# Editing an antibody Fv against the SpaK chaperone

The target is SpaK, an SPI-1 type III secretion system chaperone from Pantoea (possibly one domain of it): MDIDLAELVRQALLANGCDASVLGNFDSHSTISLEFNTLPDMLLSLHHDQVLIWMRLCEHHLPHIERCAPALITLLMEAAPFAITDQMQISEDDGYTVLKCLVKPAALQDVDAFSNALEAFYVSAEKFLEVLR

The starting binder is an antibody Fv: VH: EVQLQESGPSLVKPSQTLSLTCSVTGDSIGDAILSWIRKFPGNKLEYMGYIFFTTKTNYHPSLKSRISITRDTSKNQYYLQLNSVTTEDTATYYCASGSLDVWGAGTTVTVSS VL: DIVLTQSPATLSVTPGDSVSLSCRASQSVALYLHWYQQKSHESPRLLIKYAYLRASGIPSRFSGSGSGTDFTLSINSVETEDFGMYFCQQNLKWPYTFGGGTKLEIK

Modelled complex:
């Protein structure tokens, strides 16, 4: 089943009256960026008919991560009902600390469900960024 | 950097609608969340509600029937409306970023006949 | 609603003293507890985020500790610029709430 991720994202943003300036340009057909002024880009990618939402939070710096670890673990223990595993994930990818999740199929079924997933990811990401600043 | 500034009337009569504007200058907070907080006489703070980048809102349950938070992205402005005010709504009103690390200067509103 | 109770209501101290301000939550807020300072005629200023992390630009004499329901803001060697109101705030559960504040004043 082919998913037009760009159209799904566009419909979710426009249906909620979101400012079109948030929607960035494609770097490739497989990844969409939502661009924010004071936050890293929220990236959306297709992976085997699943939607991955992810964000590069900061450059990976182990001493900094260690100092923030109690708060980071506290945030990771929050449930993320929009995610397939009910949890957010944090990793080191290519020199960056990355926040990510695979989106549940139920959250992709309509514009409101997908909009709620984008909001929930963003709220979580803002908390992770606040910890890491 | 981002700067926030509240504006609106300093005096409102009971039963009227309080309308305030938050103007954003400098770097945009066109990020997700703009919040309204008020401080009552006696130093009690109340987190009134916020608006999300999808324009969805979340309101304090005690205010839900009479509060409205909206935005105009072309003007980089956010608005608070509070209907049917009473003297108990006398407070200093602040807009702030969602993380509450950037606050406006505050505007004092007195509700009095 | 989660109630945050701050004590004492007022602390009168001499510059150079070290002080501790208490914030107690009516139920666990884990580490979702933040401290703000508000001086007369100014907007609140974030001091401590997530119970123990100093916000950018905050002097090292400020520190925070605690988790769950009991939290402490410590100020080592109070300076004249530190006098004012201090509030705790939680953002675990909506509606987000503030404590009643502690006034730090010169003795």
């Amino acid at each position: 089943m082919d998913i037009d991720l760009a159209e799904l994202v566009r419909q979710a943003l426009l249906a909620n009256g979101c400012d079109a300036s948030v929607l960035g340009n494609f770097d490739s057909h497989s990844t969409i960026s939502l661009e924010f002024n004071t936050l890293p880009d929220m990236l959306l990618s297709l992976h085997h008919d699943q939607v991955l939402i992810w964000m590069r939070l900061c450059e990976h710096h182990l001493p900094h991560i260690e100092r923030c670890a109690p708060a980071l673990i506290t945030l990771l223990m929050e449930a993320a009902p929009f995610a397939i595993t009910d949890q957010m994930q944090i990793s080191e990818d290519d020199g960056y600390t990355v926040l990510k999740c695979l989106v549940k199929p139920a959250a992709l079924q309509d514009v409101d469900a997908f909009s709620n997933a984008l909001e929930a990811f963003y709220v979580s990401a803002e908390k992770f960024l606040e910890v890491l600043r | 950097e981002v700067q926030l500034q509240e504006s609106g009337p300093s005096l409102v009569k009971p039963s009227q609608t309080l309308s305030l504007t938050c103007s954003v200058t400098g770097d945009s907070i066109g990020d997700a969340i703009l919040s309204w907080i008020r401080k009552f006489p006696g130093n009690k703070l109340e987190y009134m509600g916020y608006i999300f980048f999808t324009t969805k809102t979340n309101y304090h349950p005690s205010l839900k029937s009479r509060i409205s938070i909206t935005r105009d992205t072309s003007k980089n402005q956010y608005y608070l409306q509070l209907n049917s005010v009473t003297t108990e709504d006398t407070a200093t009103y602040y807009c702030a970023s969602g993380s509450l690390d950037v606050w406006g200067a505050g505007t004092t509103v007195t509700v009095s006949s | 609603d989660i109630v945050l109770t701050q004590s004492p209501a007022t602390l009168s101290v001499t510059p150079g003293d070290s002080v501790s301000l208490s914030c107690r939550a009516s139920q666990s807020v884990a580490l979702y507890l933040h401290w703000y300072q508000q001086k007369s005629h100014e907007s609140p200023r974030l001091l401590i985020k997530y119970a123990y992390l100093r916000a950018s630009g905050i002097p090292s004499r400020f520190s925070g500790s605690g988790s769950g329901t009991d939290f402490t803001l410590s100020i080592n060697s109070v300076e004249t610029e530190d006098f004012g109101m201090y509030f705790c705030q939680q953002n675990l559960k909506w509606p987000y709430t503030f404590g009643g504040g502690t006034k730090l004043e010169i003795k």

## The site

The site combines helical surface with neighboring loops. The heavy chain meets the target's N16 and C18, its F36–T38 loop, and the helix bearing N116, E119 and Y122. The light chain covers the target's R67–E78 stretch and the C-terminal residues E130, V131 and R133.

Residues are numbered sequentially along each chain, not by an antibody numbering scheme. All structures and effects on binding here come from computational prediction, not measurement. Each round edits the running best, initially the starting Fv, and is compared with it.

## CDR-H1 and its light-chain counterparts

Round 1. Heavy-chain D31S + light-chain L53P is expected to lower affinity for the target sharply. Heavy-chain D31 hydrogen-bonds to the target's T38 and Y122, while light-chain L53 rests against the target's V131. Serine has less reach than aspartate, and proline constrains the backbone of CDR-L2. Either could matter, but the variant cannot be placed reliably on the target, so its contacts are unknown.

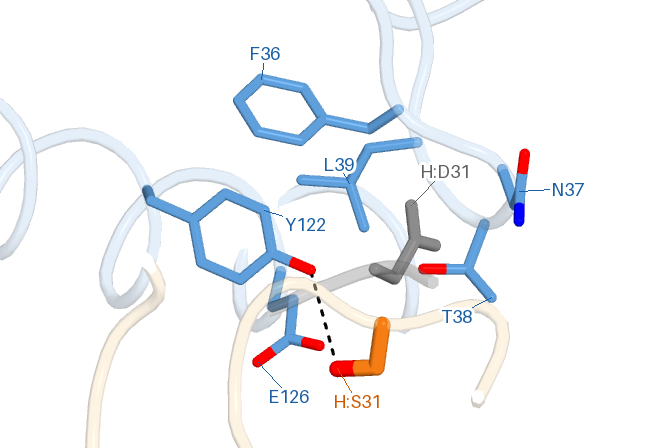
Heavy-chain D31S near the target's N37, T38 and Y122, with the old side chain gray, the new one orange and target residues blue. Throughout, dashed lines are the polar contacts of just the one model drawn; some don't hold up in repeat predictions, and the text doesn't count them.

Round 2. Introducing heavy-chain S28Q + F52H and light-chain Y50I greatly decreases predicted affinity. In the running best, heavy-chain S28 hydrogen-bonds to the target's N37, and heavy-chain F52 lies against E119, Y122 and V123. Light-chain Y50 spans the target's A71, E130 and V131. No dependable complex emerges. Making one ring smaller and more polar while removing another plausibly costs buried surface on both chains.

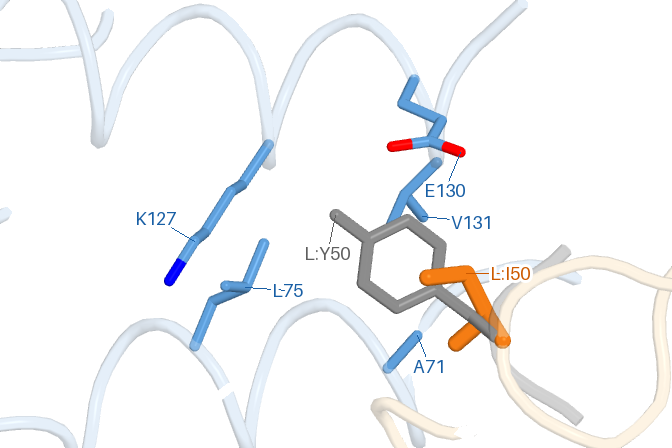
Light-chain Y50I beside the target's A71, E130 and V131.

Round 3. After heavy-chain I33L + light-chain L31T + N91L, modelled binding moves steeply downward. Light-chain L31 makes nonpolar contact with the target's P70 and T74, which a shorter, polar threonine may cover poorly. Heavy-chain I33 only grazes the target's V123 and E126, as light-chain N91 does K127. The variant's position is uncertain, so no single edit can be blamed.

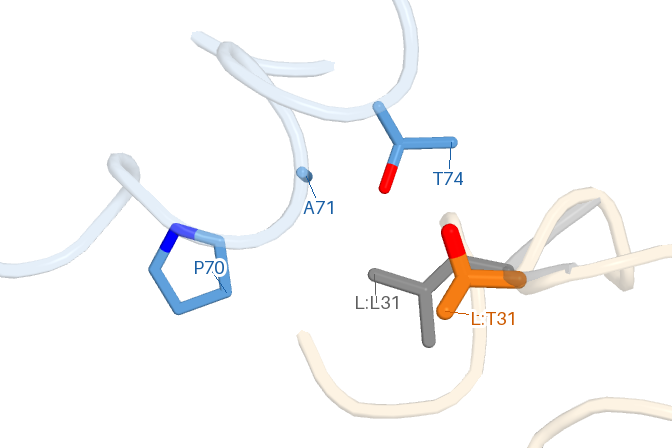
Light-chain L31T beside the target's P70, A71 and T74.

Round 4. For this binder, heavy-chain G30S + light-chain L31R + Y50W is predicted to hinder binding severely. Light-chain R31 keeps the target's P70 but gives up T74, and light-chain W50 adds L75 and K127 to the tyrosine's contacts. Heavy-chain S30 meets the target's D19, where glycine only skimmed N37. Nearby, heavy-chain D31 gains contact with the target's N37 but loses its hydrogen bond to T38. The lost contacts may contribute, though they do not clearly explain so large a drop.

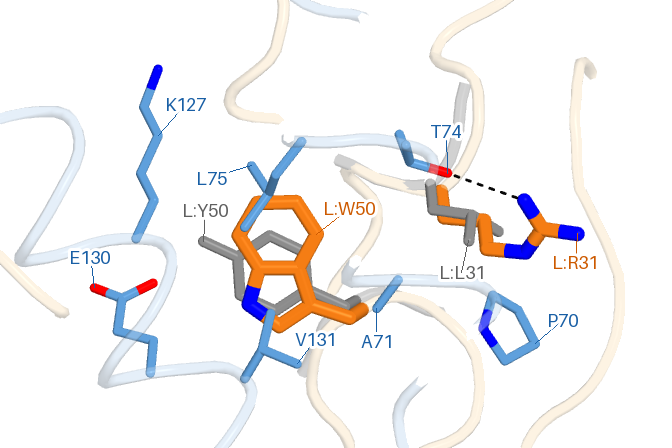
Light-chain Y50W + L31R among the target's P70, T74, L75, K127, E130 and V131.

## The light-chain tyrosines and the target's C-terminus

Round 5. Versus the running best, heavy-chain D101Q + light-chain Y32N + L53W is predicted to bind far worse. Light-chain Y32 covers the target's T74 and L75 and hydrogen-bonds to E78, a span too long for asparagine. Tryptophan may crowd the spot where light-chain L53 meets the target's V131. Heavy-chain D101 has only marginal contact with the target's R133. With no trustworthy structure for the variant, these explanations stay tentative.

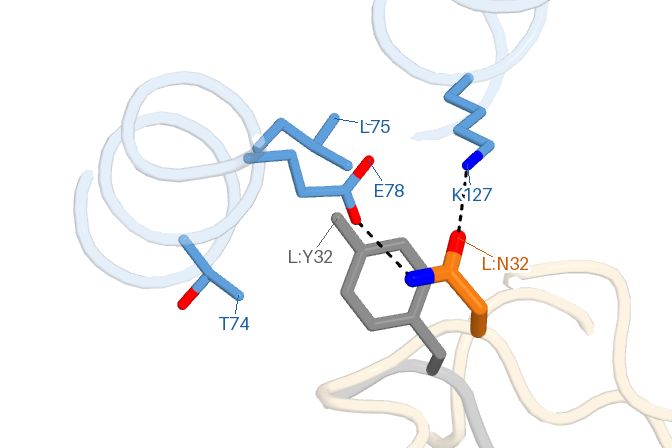
Light-chain Y32N beside the target's T74, L75, E78 and K127.

Round 6. Light-chain Y52W + N91W is expected to lower affinity substantially. Light-chain Y52 sits against the target's P70 and A71 and hydrogen-bonds to the backbone of R67 and A71. Tryptophan lacks the tyrosine hydroxyl, and at light-chain 91 it adds considerable bulk near the target's K127. Lost bonds or crowding could be responsible, but the prediction settles on no clear arrangement.

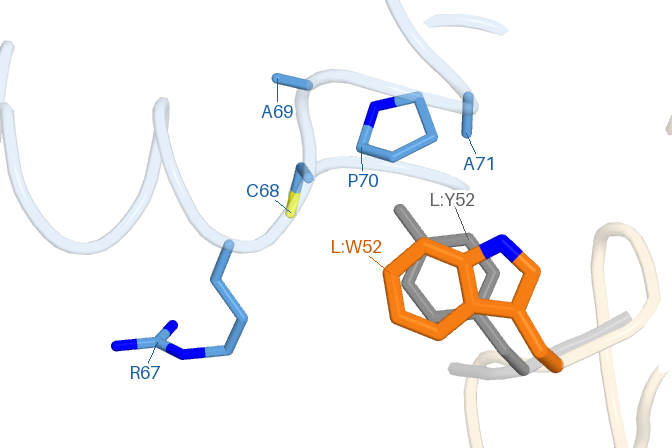
Light-chain Y52W beside the target's R67–A71 stretch.

Round 7. Introducing light-chain Y32K + Y50I decreases predicted affinity by a wide margin, again leaving the binder's placement uncertain. Lysine could in principle pair with the target's E78, but it also brings a charge toward L75 and K127. Isoleucine offers less surface than tyrosine to the target's A71, E130 and V131. Both variants containing Y50I fare poorly, although neither tests it alone. The starting Fv remains the running best.

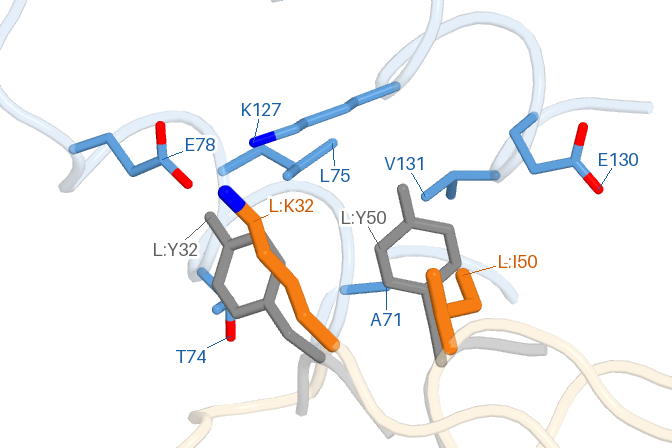
Light-chain Y32K + Y50I, laid onto the earlier design's pose, near the target's A71, L75, E78, K127, E130 and V131.

Round 8. After heavy-chain S28G + light-chain Y32H, modelled binding moves neither clearly up nor down. Heavy-chain G28 loses the hydrogen bond to the target's N37 and only brushes T38, while heavy-chain D31 loses its close fit against T38. Light-chain H32 retains the target's L75 but drops T74 and E78. This suggests that both lost hydrogen bonds are dispensable, and that contact with L75 may matter more. Neither edit is kept.

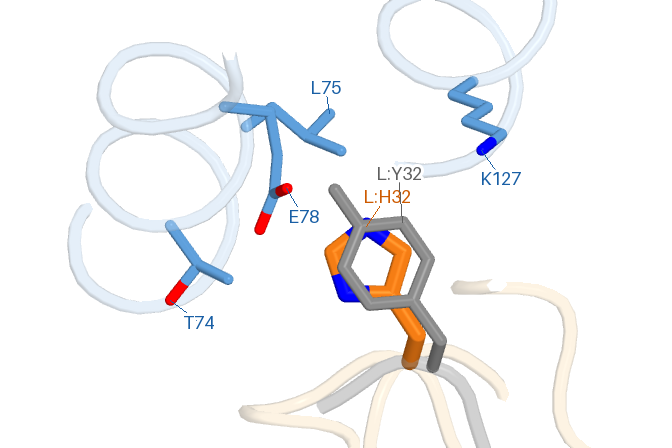
Light-chain Y32H beside the target's T74, L75, E78 and K127.

Round 9. For this binder, heavy-chain D101R + light-chain Y32M is predicted to help binding. Heavy-chain R101, in CDR-H3, forms a salt bridge with the target's E130, although it also lies against the like-charged R133. Light-chain M32 gives up the bond to the target's E78, keeps T74 and L75, and reaches K127. A flexible, nonpolar side chain plausibly suits this patch.

Elsewhere, light-chain K49 gains a salt bridge with the target's E130, light-chain Y50 reaches L75, and heavy-chain Y50 hydrogen-bonds to E119. The edits share the credit, and both enter the running best.

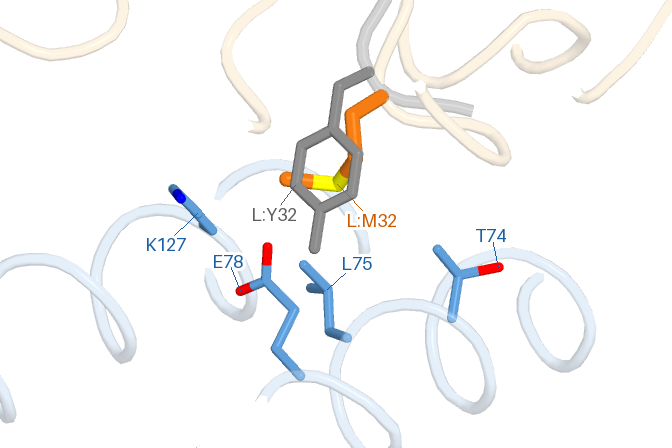
Light-chain Y32M beside the target's T74, L75, E78 and K127.

## The heavy-chain loops around N16, N37 and E119

Round 10. Versus the running best, heavy-chain T54A is predicted to bind better. Threonine at this CDR-H2 position leans on the target's N16. Alanine instead forms a backbone-to-backbone hydrogen bond with N16 and fits against G17. Heavy-chain F53 also reaches the target's N16, while heavy-chain T55 and D31 gain bonds to the backbone of A15 and T38, respectively. Removing the branched side chain probably lets the two backbones approach more closely. The gain belongs to this edit alone, and it is carried forward.

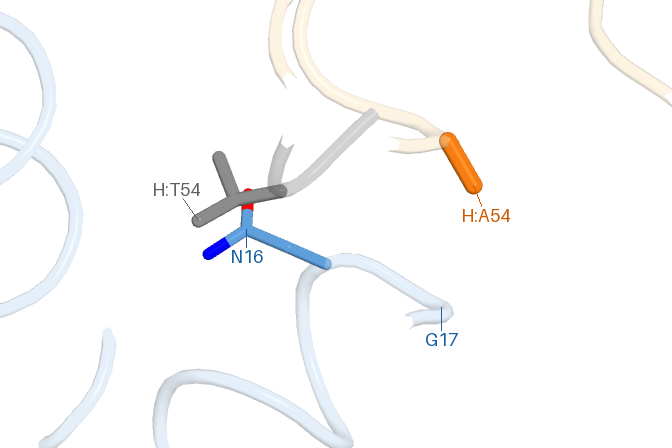
Heavy-chain T54A beside the target's N16 and G17, with the old binder laid onto the new pose.

Round 11. Heavy-chain G30S + K56R and light-chain L92K together are expected to raise affinity. Heavy-chain S30 settles against the target's F36 and N37 and hydrogen-bonds to the N37 backbone, where glycine made only glancing contact. Heavy-chain R56 preserves lysine's bond to the target's N116 and salt bridge with E119, and its broad guanidinium group adds a bridge to D112. It also contacts the target's N16 and S115, while heavy-chain T55 loses its bonds to the N16 backbone.

In CDR-L3, light-chain K92 turns a simple contact with the target's E78 into a salt bridge, and light-chain M32 now touches E78 too. All three edits are kept, with their individual contributions unresolved. G30S also appears in round 4, so its effect may depend on the accompanying edits.

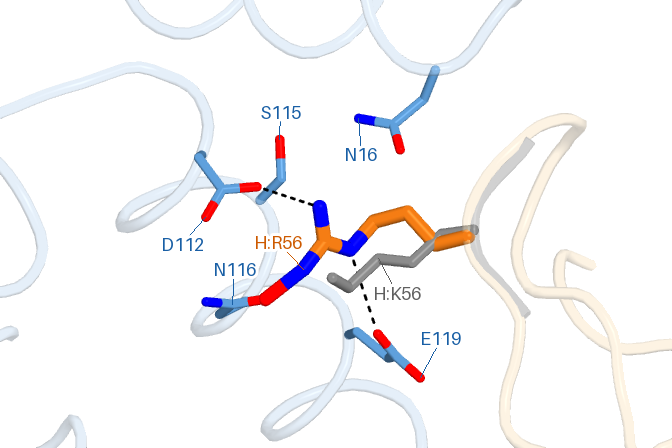
Heavy-chain K56R among the target's N16, D112, S115, N116 and E119.

Round 12. Introducing heavy-chain Y50E + light-chain L53I decreases predicted affinity. Heavy-chain E50 loses tyrosine's hydrogen bond to the target's E119 and finds no stable partner, perhaps because the two acids repel. Light-chain L53 fits against the target's C68 and V131, whereas isoleucine, branched nearer the backbone, only skims A71 and V131. CDR-H1 also rearranges: heavy-chain I29 and D31 gain contacts, but S30 loses the target's F36 and the N37 backbone bond, and A32 loses its fit against Y122. The running best stands.

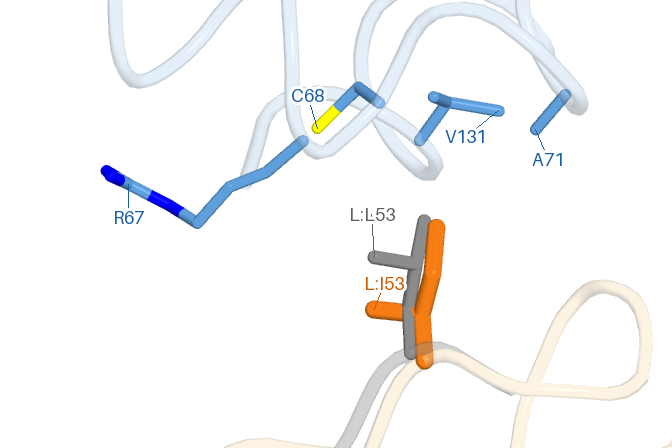
Light-chain L53I beside the target's C68, A71 and V131.

Round 13. After heavy-chain S30N + R56K, modelled binding stays about level. Heavy-chain N30 trades serine's contacts with the target's F36 and N37 for a hydrogen bond to the E35 backbone. Heavy-chain K56 holds the target's N116 and E119 but not D112, and heavy-chain T55 regains its bonds to the N16 backbone. These exchanges may offset each other, and the D112 bridge appears nonessential. The running best keeps S30 and R56.

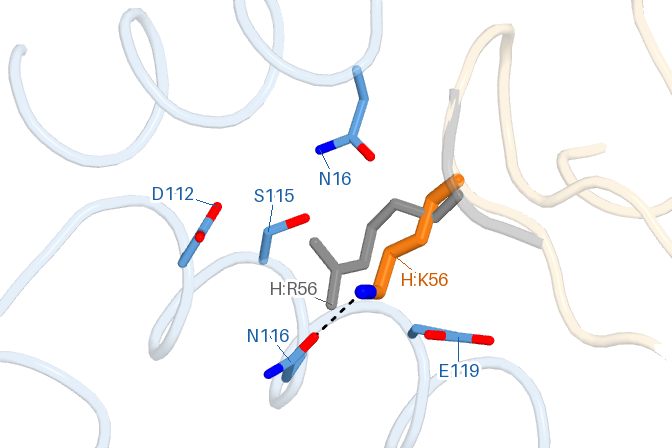
Heavy-chain R56K among the target's N16, D112, S115, N116 and E119.

Round 14. For this binder, heavy-chain D31E + Y50F + T55S is predicted to hinder binding. Each edit is conservative, yet each removes hydrogen bonding. The longer E31 loses aspartate's bonds to the target's N37 and T38. F50 lacks the hydroxyl that reaches the target's E119, and S55 loses the A15 backbone bond and hardly meets N16. Heavy-chain S30 and A32 also lose their bonds to the target's N37 and Y122. The drop probably reflects this combined loosening, and the edits are discarded.

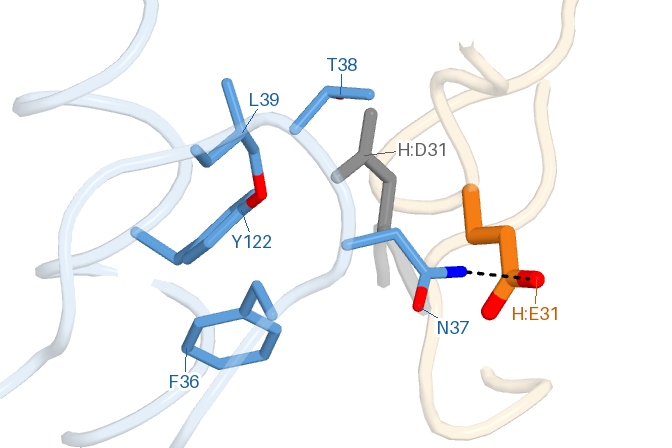
Heavy-chain D31E beside the target's F36, N37, T38 and Y122.

## The complete interface

The overall best comes from round 11 and carries heavy-chain G30S + T54A + K56R + D101R and light-chain Y32M + L92K. It has a confidently modelled interface and is predicted to bind far better than the starting Fv.

Its sequence is: VH: EVQLQESGPSLVKPSQTLSLTCSVTGDSISDAILSWIRKFPGNKLEYMGYIFFATRTNYHPSLKSRISITRDTSKNQYYLQLNSVTTEDTATYYCASGSLRVWGAGTTVTVSS VL: DIVLTQSPATLSVTPGDSVSLSCRASQSVALMLHWYQQKSHESPRLLIKYAYLRASGIPSRFSGSGSGTDFTLSINSVETEDFGMYFCQQNKKWPYTFGGGTKLEIK

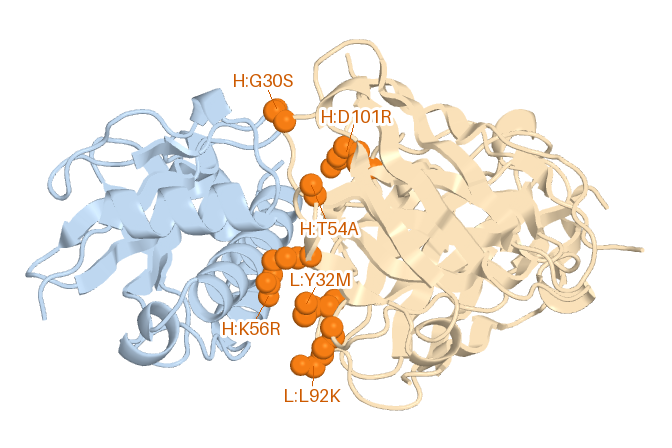
The whole final complex, with the target pale blue, the binder pale orange and side chains that differ from the start shown as orange spheres.

## What the target wants

The predictions favor a heavy chain that sits close to the target's backbone. The clearest evidence is for a small residue, alanine, at heavy-chain 54 opposite N16 and G17. Most other preferences are inferred from grouped edits. Heavy-chain D31, T55 and Y50 supply hydrogen bonds to the target's N37–T38 segment, A15 and E119, respectively, with serine or asparagine tolerated at position 30. Heavy-chain F52 and F53 provide aromatic cover for the target's Y122 and F36.

The favored designs also meet the target's acids with basic side chains: arginine or lysine at heavy-chain 56 for E119, heavy-chain R101 and light-chain K49 for E130, and light-chain K92 for E78. Across the target's C68, P70, A71, T74, L75 and V131, they place nonpolar and aromatic surface from light-chain L31, M32, Y50, Y52 and L53.

The predictions disfavor combinations that put an acid near the target's E119, alter the reach of heavy-chain D31, or replace light-chain L31, Y50, Y52 or L53. Tryptophan substitutions appear only in poorly performing variants, and even conservative swaps deserve caution where a hydrogen bond depends on exact length or a hydroxyl.